A tyrosine on one strand of the target, a DUF6314 family protein from Devosia sp., is the landmark of this site. A 93-residue minibinder gathers side chains from a strand, two helices and a loop around that single ring. All structures and binding effects here are computed, with a model scoring each interface, and nothing is measured.

Target sequence: MASTDRDVQAGDLRGLVGDWSFRRSVTGGSIMTGQATFGRVGDNCLNYAETGTLTLADGKDYAFERRYIYELRGGGFRVMFDEKPPRLFQDVDLDLSGGALIGGGFHNCAPDVYASTYRFDLPVGFRIAHDVSGPRKAYGIVTDYARR

Starting binder: MPLEIKFTKEGVKLRLPHDPGLTISFPTPEQMEDEEFYKEIFKSNLPESPKTQQLFNLFMKYAKKLAKGNVSEEEIKKMNEEINKMLEEVLKE

In silico complex, binder last:
């Protein structure tokens, strides 16, 4: 029974559509928990929205929200800030490996640089990790998503 | 994107450039007056300059005014116009 890897297609990421819970950890002890939704707004366009609670190391809680636009394409996707017009955050190439979609992204937010890793184990879960570095800072952000 | 600041009837909102696109809300009077957390956000996201200090002082004045309540929509509009004017001046540096 031969198994052949194939090219990643835009449709491979449509399994993102729906509702997710997440936990995000930031170097230094801050924790974010919340809920996210991918909504389909075009053939290859998803709106992403998250809301949740940021807990600082001293225990104080703050509400947060964030929106992105995901544009799906053959071979991967683009993540954009939900602005007018949308502005590119990362352009990610994905490989299919053992049923998972895996790739990396890069964003230069001078003077800082984001180097990111994406792993999608659809339909069940996915993980995004950012390594942020700059002249006076270095930290990591890891977010684990689970289907609600 | 640069730091974004918005006063609303529901509180203060800050959109962070370095936690990309994350918007933190400060909806209660106690949170609107949380000078220490605001200082950390401004320090991390704006240049250290006298103009940034002036911006921070005006921001704290408006955040405290919003926290006291009974701020009209027109007053909020003026607060946002003034704070964004100063923010633009800070970001030109």
């Amino acid at each position: 029974m031969a198994s052949t890897d194939r090219d990643v297609q835009a449709g491979d990421l449509r399994g993102l559509v729906g509702d997710w819970s997440f936990r995000r950890s930031v170097t230094g002890g801050s924790i974010m928990t919340g809920q996210a939704t991918f909504g389909r707004v075009g053939d290859n366009c998803l709106n992403y929205a998250e809301t949740g609670t940021l807990t600082l190391a001293d225990g104080k809680d703050y509400a947060f929200e964030r929106r992105y636009i995901y544009e799906l394409r053959g071979g991967g996707f683009r993540v954009m800030f939900d602005e007018k017009p949308p502005r590119l955050f990362q352009d990610v190439d994905l490989d299919l490996s053992g049923g998972a979609l895996i790739g990396g992204g890069f964003h230069n937010c001078a003077p800082d640089v984001y180097a990111s890793t994406y792993r999608f184990d659809l339909p069940v879960g996915f993980r995004i990790a950012h390594d942020v570095s700059g002249p006076r800072k270095a930290y990591g952000i890891v977010t684990d998503y689970a289907r609600r | 994107m640069p730091l974004e600041i918005k006063f609303t009837k529901e509180g203060v909102k800050l959109r962070l450039p370095h936690d990309p696109g994350l918007t933190i809300s400060f909806p209660t009077p106690e949170q609107m007056e949380d000078e220490e957390f605001y200082k950390e956000i401004f320090k991390s996201n704006l240049p250290e300059s006298p103009k940034t200090q002036q911006l921070f002082n005006l921001f704290m004045k408006y955040a405290k005014k919003l926290a006291k309540g009974n701020v009209s929509e027109e007053e909020i509009k003026k607060m946002n116009e003034e704070i964004n004017k100063m923010l633009e001046e800070v970001l030109k540096e």

The tyrosine is target Y62. Beside it, the binder's third strand pairs with the backbone of target A63 and E65, and the preceding binder loop reaches toward target F81, F89 and Y114. Below, mutated residues always belong to the binder and the partners they touch to the target. Each variant is built on and compared with the reference, the best design so far.

We begin with R15Y, P20D and Q31L. R15 forms a salt bridge with E83, P20 packs against F81, F89 and Y114, and Q31 lies on Y62 while hydrogen bonding to the D61 backbone. Predicted affinity is lower. Y15 hydrogen bonds to E83, L31 keeps only its packing, and D20 pairs with R66 but leaves F81 and F89. A carboxylate probably suits this aromatic patch poorly, though all three mutations may contribute.

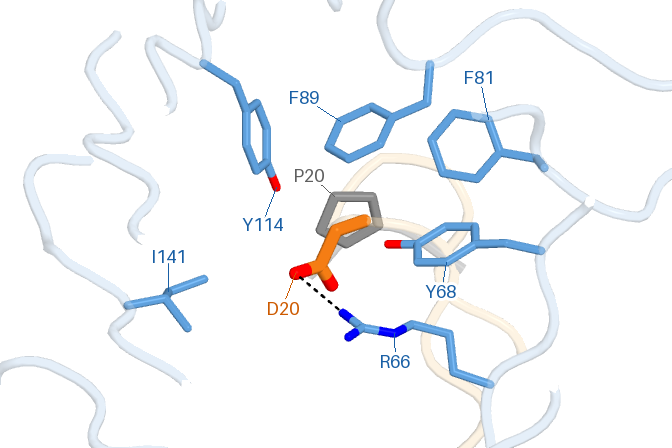
P20D near target R66, F81, F89 and Y114, with the old side chain gray, the new one orange and target residues blue. Only one of the repeated predictions is pictured each time, with dashes for its possible hydrogen bonds; the description keeps to bonds found in a majority of the models.

Next come L22I, D34A and F37I. L22 rests on M32, F64 and R66, D34 bonds to K60 and Y62, and F37 covers L56 and Y62. The modelled interface is about as good as before, and the reference stays. I22 retains M32 and F64, A34 loses the polar bonds, and I37 shifts toward A57 and D58 while keeping L56. Binder I24 also reaches target L54, so new packing may offset the losses.

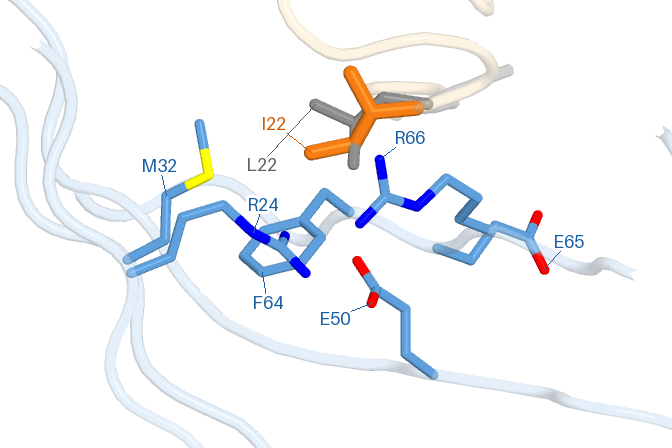
L22I among target M32, F64 and R66.

F26L, Q31M and F37W alter three residues that all lie against Y62. This variant is far inferior by the score. L26 and W37 still touch the tyrosine, but W37 leaves L56, and M31 only grazes D61. The cluster around Y62 seems sensitive to shape, even when the replacements are hydrophobic.

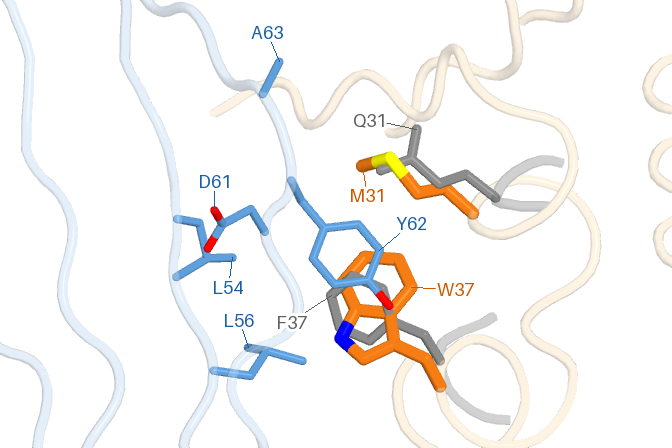
F37W and Q31M around target L56, D61 and Y62.

D19Q, on its own, replaces an aspartate that forms a salt bridge with R66. The variant is predicted to bind more tightly and becomes the reference. Q19 packs against M32. Burying a charge costs water contacts that a salt bridge does not always repay, which may favor the neutral amide here.

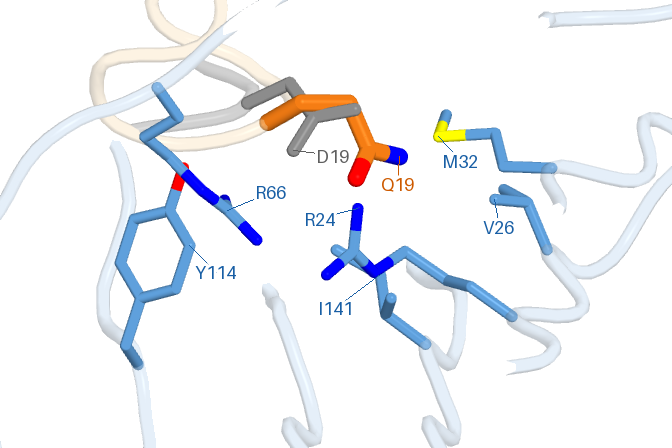
D19Q near target M32 and R66.

Now consider H18G, P20L and E48D. In this reference, H18 makes a backbone hydrogen bond to Y139, P20 sits in the aromatic patch with backbone bonds to R66 and Y68, and E48 has no lasting contact. The modelled interface improves, and all three are carried forward. G18 keeps the Y139 bond, L20 keeps the Y68 bond and packs against F89, Y114 and H130, and D48 just brushes R136. A flexible glycine may help leucine settle into the patch, but the mutations are not tested separately.

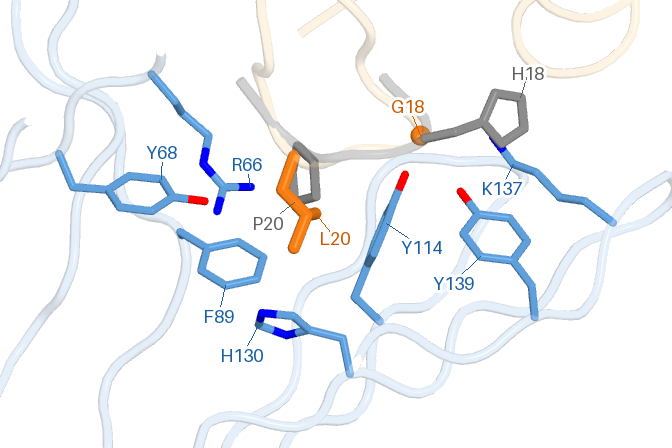
P20L and H18G with target Y68, F89, Y114, H130 and Y139.

P17L changes a proline whose backbone hydrogen bonds to Y114. Predicted affinity is essentially unchanged, so the reference stands. L17 trades that bond for packing on F81, which binder M1 stops touching, and the exchange appears to be even.

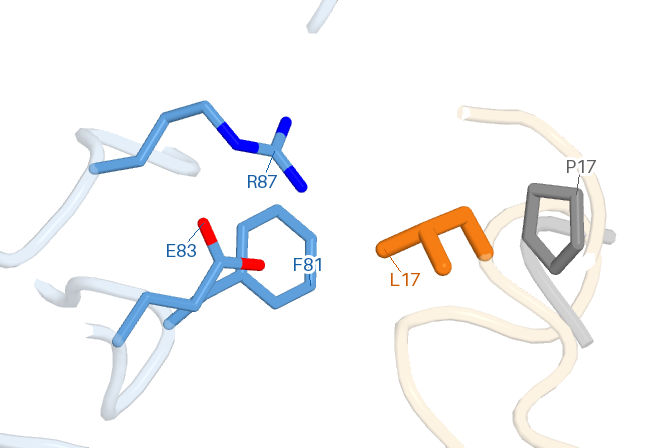
P17L beside target F81 and R87.

P17L is then combined with T23I and M86K. P17 again starts with its bond to Y114, T23 pairs backbone to backbone with E65, and M86 makes no persistent contact. The combination is superior by the score and becomes the reference. L17 packs on F81 and C109, I23 keeps the strand pairing and packs against E65, and K86 remains out of contact. Since P17L alone is neutral, the gain probably needs at least one of the others. Isoleucine favors strands and is a plausible contributor, though it is not isolated.

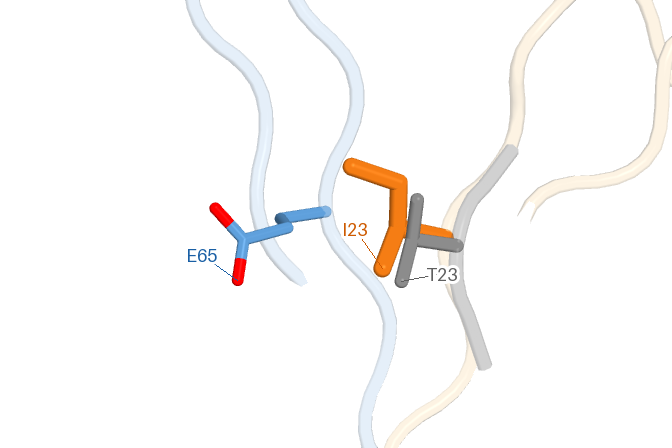
T23I next to target E65.

With G18Y, D34W and F37M, we replace the glycine bonded to Y139, the aspartate bonded to K60 and Y62, and the phenylalanine on L56 and Y62. Predicted affinity is much lower. Y18 adds packing on K137, W34 lies on Y62 without the polar bonds, and M37 touches L56 and D58. Binder Q31 loses its hold on D61 and Y62, suggesting that the cluster is disturbed.

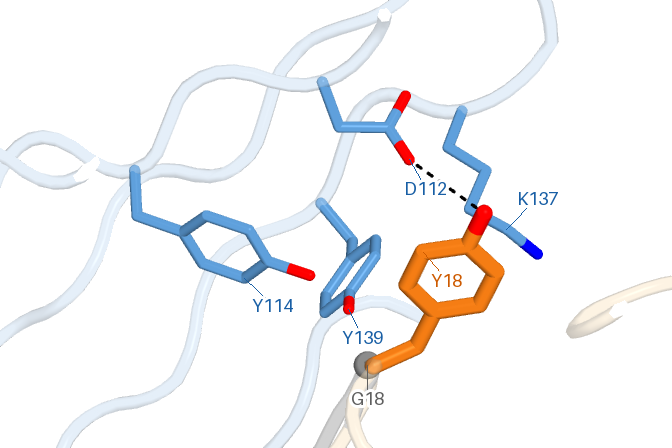
G18Y near target K137 and Y139.

L17Y, I24L and F26S change the leucine on F81 and C109 and two strand residues that pack against Y62. The modelled interface deteriorates sharply. Y17 gains contacts, including hydrogen bonds to R87 and H107, but L24 and S26 only skim the target. The lost packing on Y62 likely outweighs anything the loop gains.

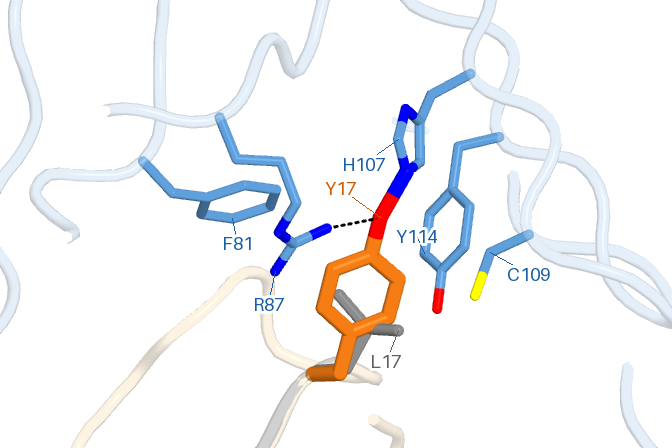
L17Y among target F81, R87, H107, C109 and Y114.

G18D, Q19E and L20P act on consecutive loop residues, whose backbones bond to Y139, R66 and Y68, respectively. The variant is predicted to bind far more weakly. D18 pairs with K137 but approaches the like-charged D112, E19 lies against Y114 and I141, and P20 lacks the leucine's packing on F89, Y114 and H130. Added charge and a vacated aromatic patch are both plausible causes.

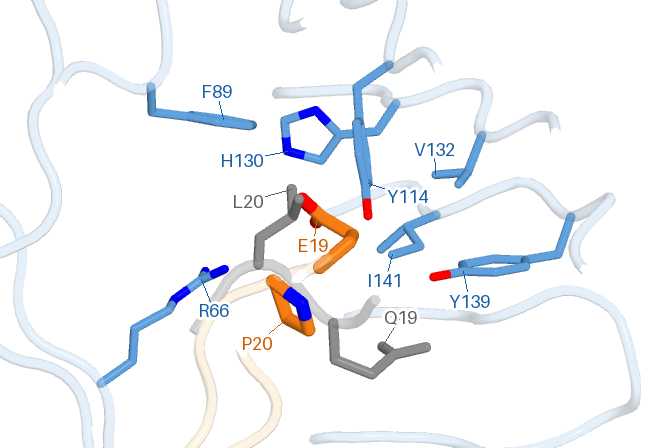
Q19E and L20P near target R66, F89, Y114 and I141.

Take L17E, L22Q and Q31M. L17 touches F81 and C109, L22 touches M32, F64 and R66, and Q31 contacts D61 and Y62. By the score, the result is far inferior. E17 gains a salt bridge with R87, but Q22 leaves M32, M31 loses the D61 bond, and binder K13 parts from target E65. Polar groups may be costly where the two leucines sat.

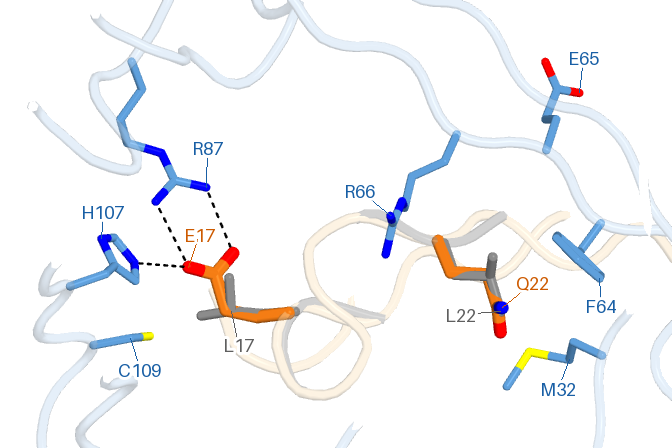
L17E and L22Q with target M32, F64, R87 and C109.

R15Y, G18D and Q19E replace the arginine paired with E83 and the loop residues bonded to Y139 and R66. Predicted affinity is again much lower. Y15 finds no stable partner, D18 moves against C109, and E19 pairs with K137, while binder L17 loses F81 and C109. The acidic pair may pull the loop out of position, although R15Y could share the blame.

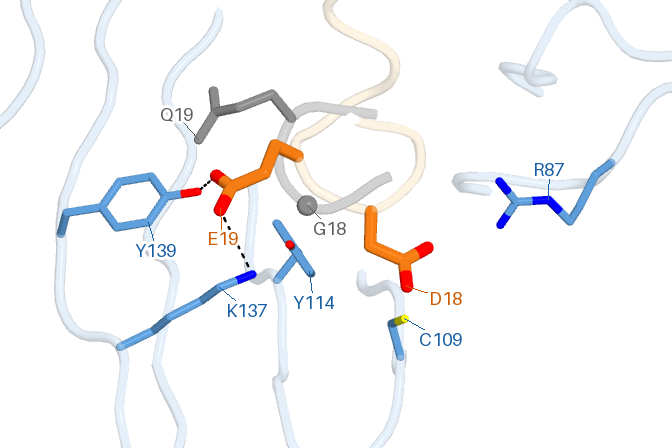
G18D and Q19E near target C109, K137 and Y139, with the old binder laid onto the new pose.

L17Q, L20F and I24Q alter hydrophobic contacts with F81, the F89 patch and Y62, respectively. The variant is far inferior by the score. The model cannot place it reliably, so contacts offer no explanation. Two nonpolar side chains become amides, which could weaken both ends of the interface.

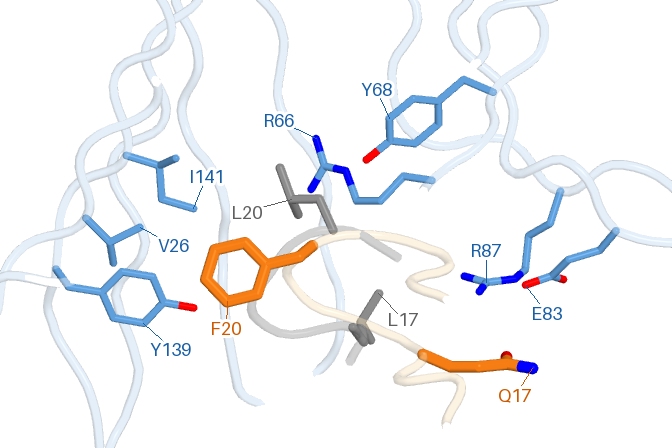
L20F and L17Q near target R66, Y68 and R87.

Of I24A, F37Y and D48F, the first two change residues on Y62, and the third changes one with no regular partner. Predicted affinity is far lower. The pose is uncertain, so it is only a guess that shrinking I24 leaves a gap beside the tyrosine.

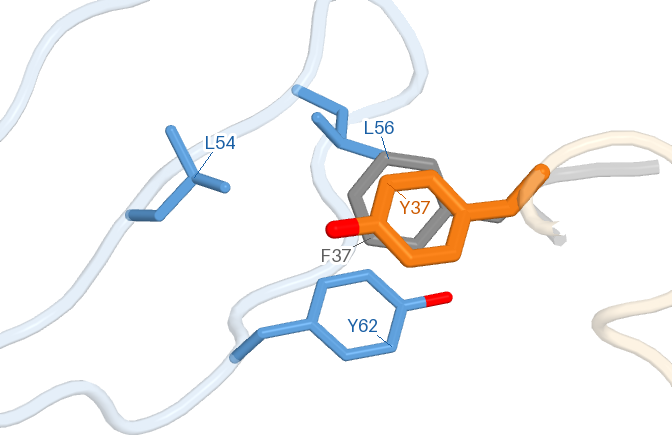
F37Y near target L54, L56 and Y62, with the variant laid onto the earlier design's pose.

R15L, Q19P and Q31T replace the residues that bond to E83, R66 and D61. The modelled interface deteriorates badly, and no dependable pose emerges. Leucine cannot form the salt bridge and proline restricts the loop, but the cause remains unresolved.

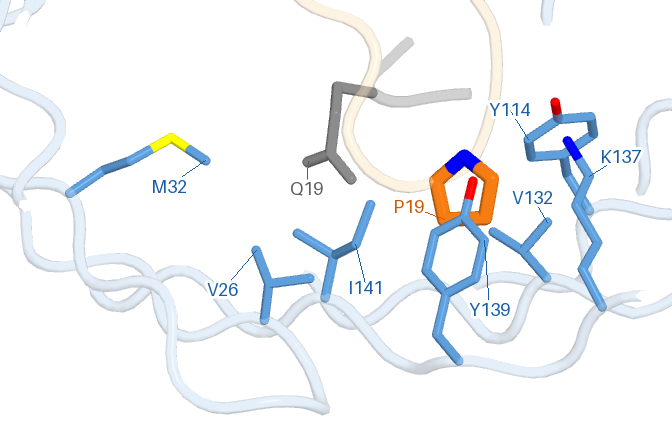
Q19P near target M32, Y114 and Y139, with the variant laid onto the earlier design's pose.

S25P changes a single serine, whose backbone pairs with that of A63. This variant is predicted to bind much more weakly. P25 merely packs against A63, and binder K13 and L17 lose target E65 and F81. Proline has no amide hydrogen to donate, so it probably breaks the strand pairing and unsettles more distant contacts.

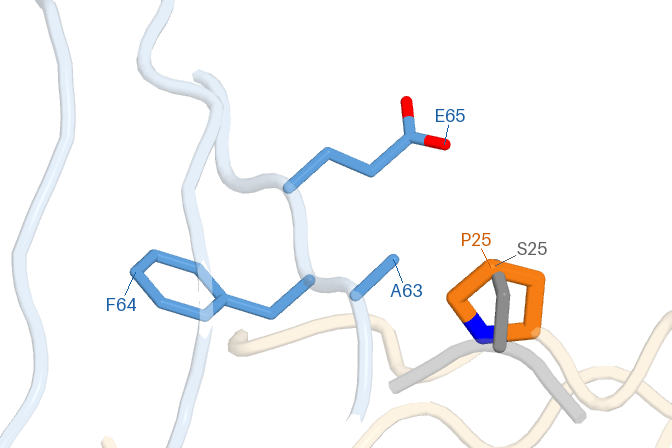
S25P beside target A63, F64 and E65.

F26W, D34E and F37M all change partners of Y62, with D34 also bonded to K60 and F37 also touching L56. Predicted affinity is much lower. With no trustworthy pose, crowding by the larger residues at 26 and 34 is only a possibility.

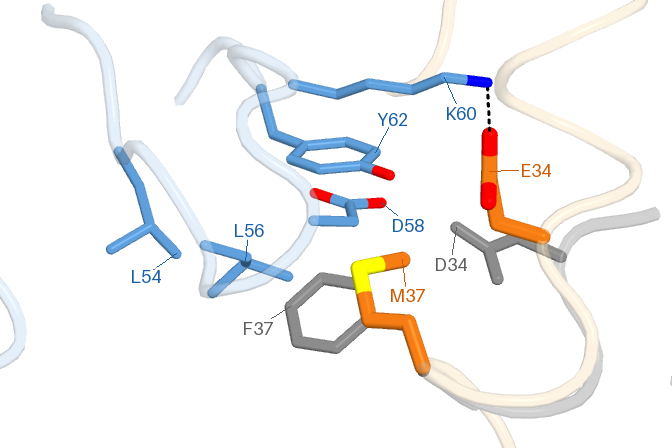
D34E and F37M near target L56, K60 and Y62, with the variant laid onto the earlier design's pose.

The best design overall is the reference carrying P17L, H18G, D19Q, P20L, T23I, E48D and M86K. It is far superior to the start by the score, and its interface is predicted with confidence.

Final binder: MPLEIKFTKEGVKLRLLGQLGLIISFPTPEQMEDEEFYKEIFKSNLPDSPKTQQLFNLFMKYAKKLAKGNVSEEEIKKMNEEINKKLEEVLKE

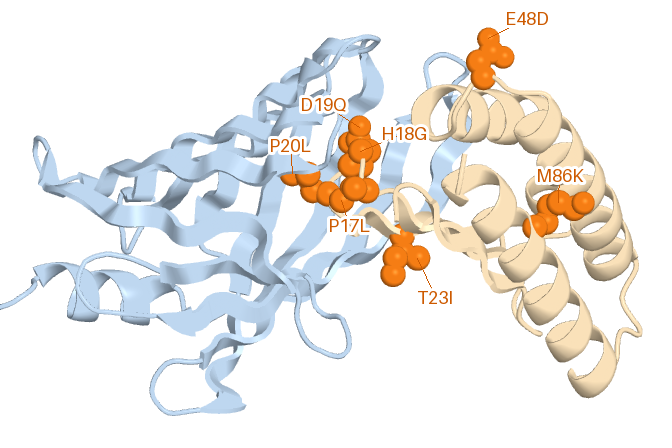
The final complex, with the target pale blue, the binder pale orange and side chains that differ from the start as orange spheres.

For this target, the predictions favor a paired strand with hydrophobic packing at both ends. Binder positions 23 and 25 need backbones that can pair with target E65 and A63, so avoid proline there. Target Y62 is best served by binder I24, F26, Q31 and F37. Every variant altering 24, 26 or 31 fares worse, though always with other mutations present, whereas A34 and I37 are tolerated in one combination. Position 22 suits leucine or isoleucine against target M32 and F64.

In the binder loop, the favored pattern is leucine at 17 and 20 against the target's aromatic residues, glycine at 18 and neutral glutamine at 19, with R15 retained beside target E83. Avoid acidic residues across 17 to 20: they can form salt bridges with the target, yet every variant that introduces one is predicted to bind more weakly.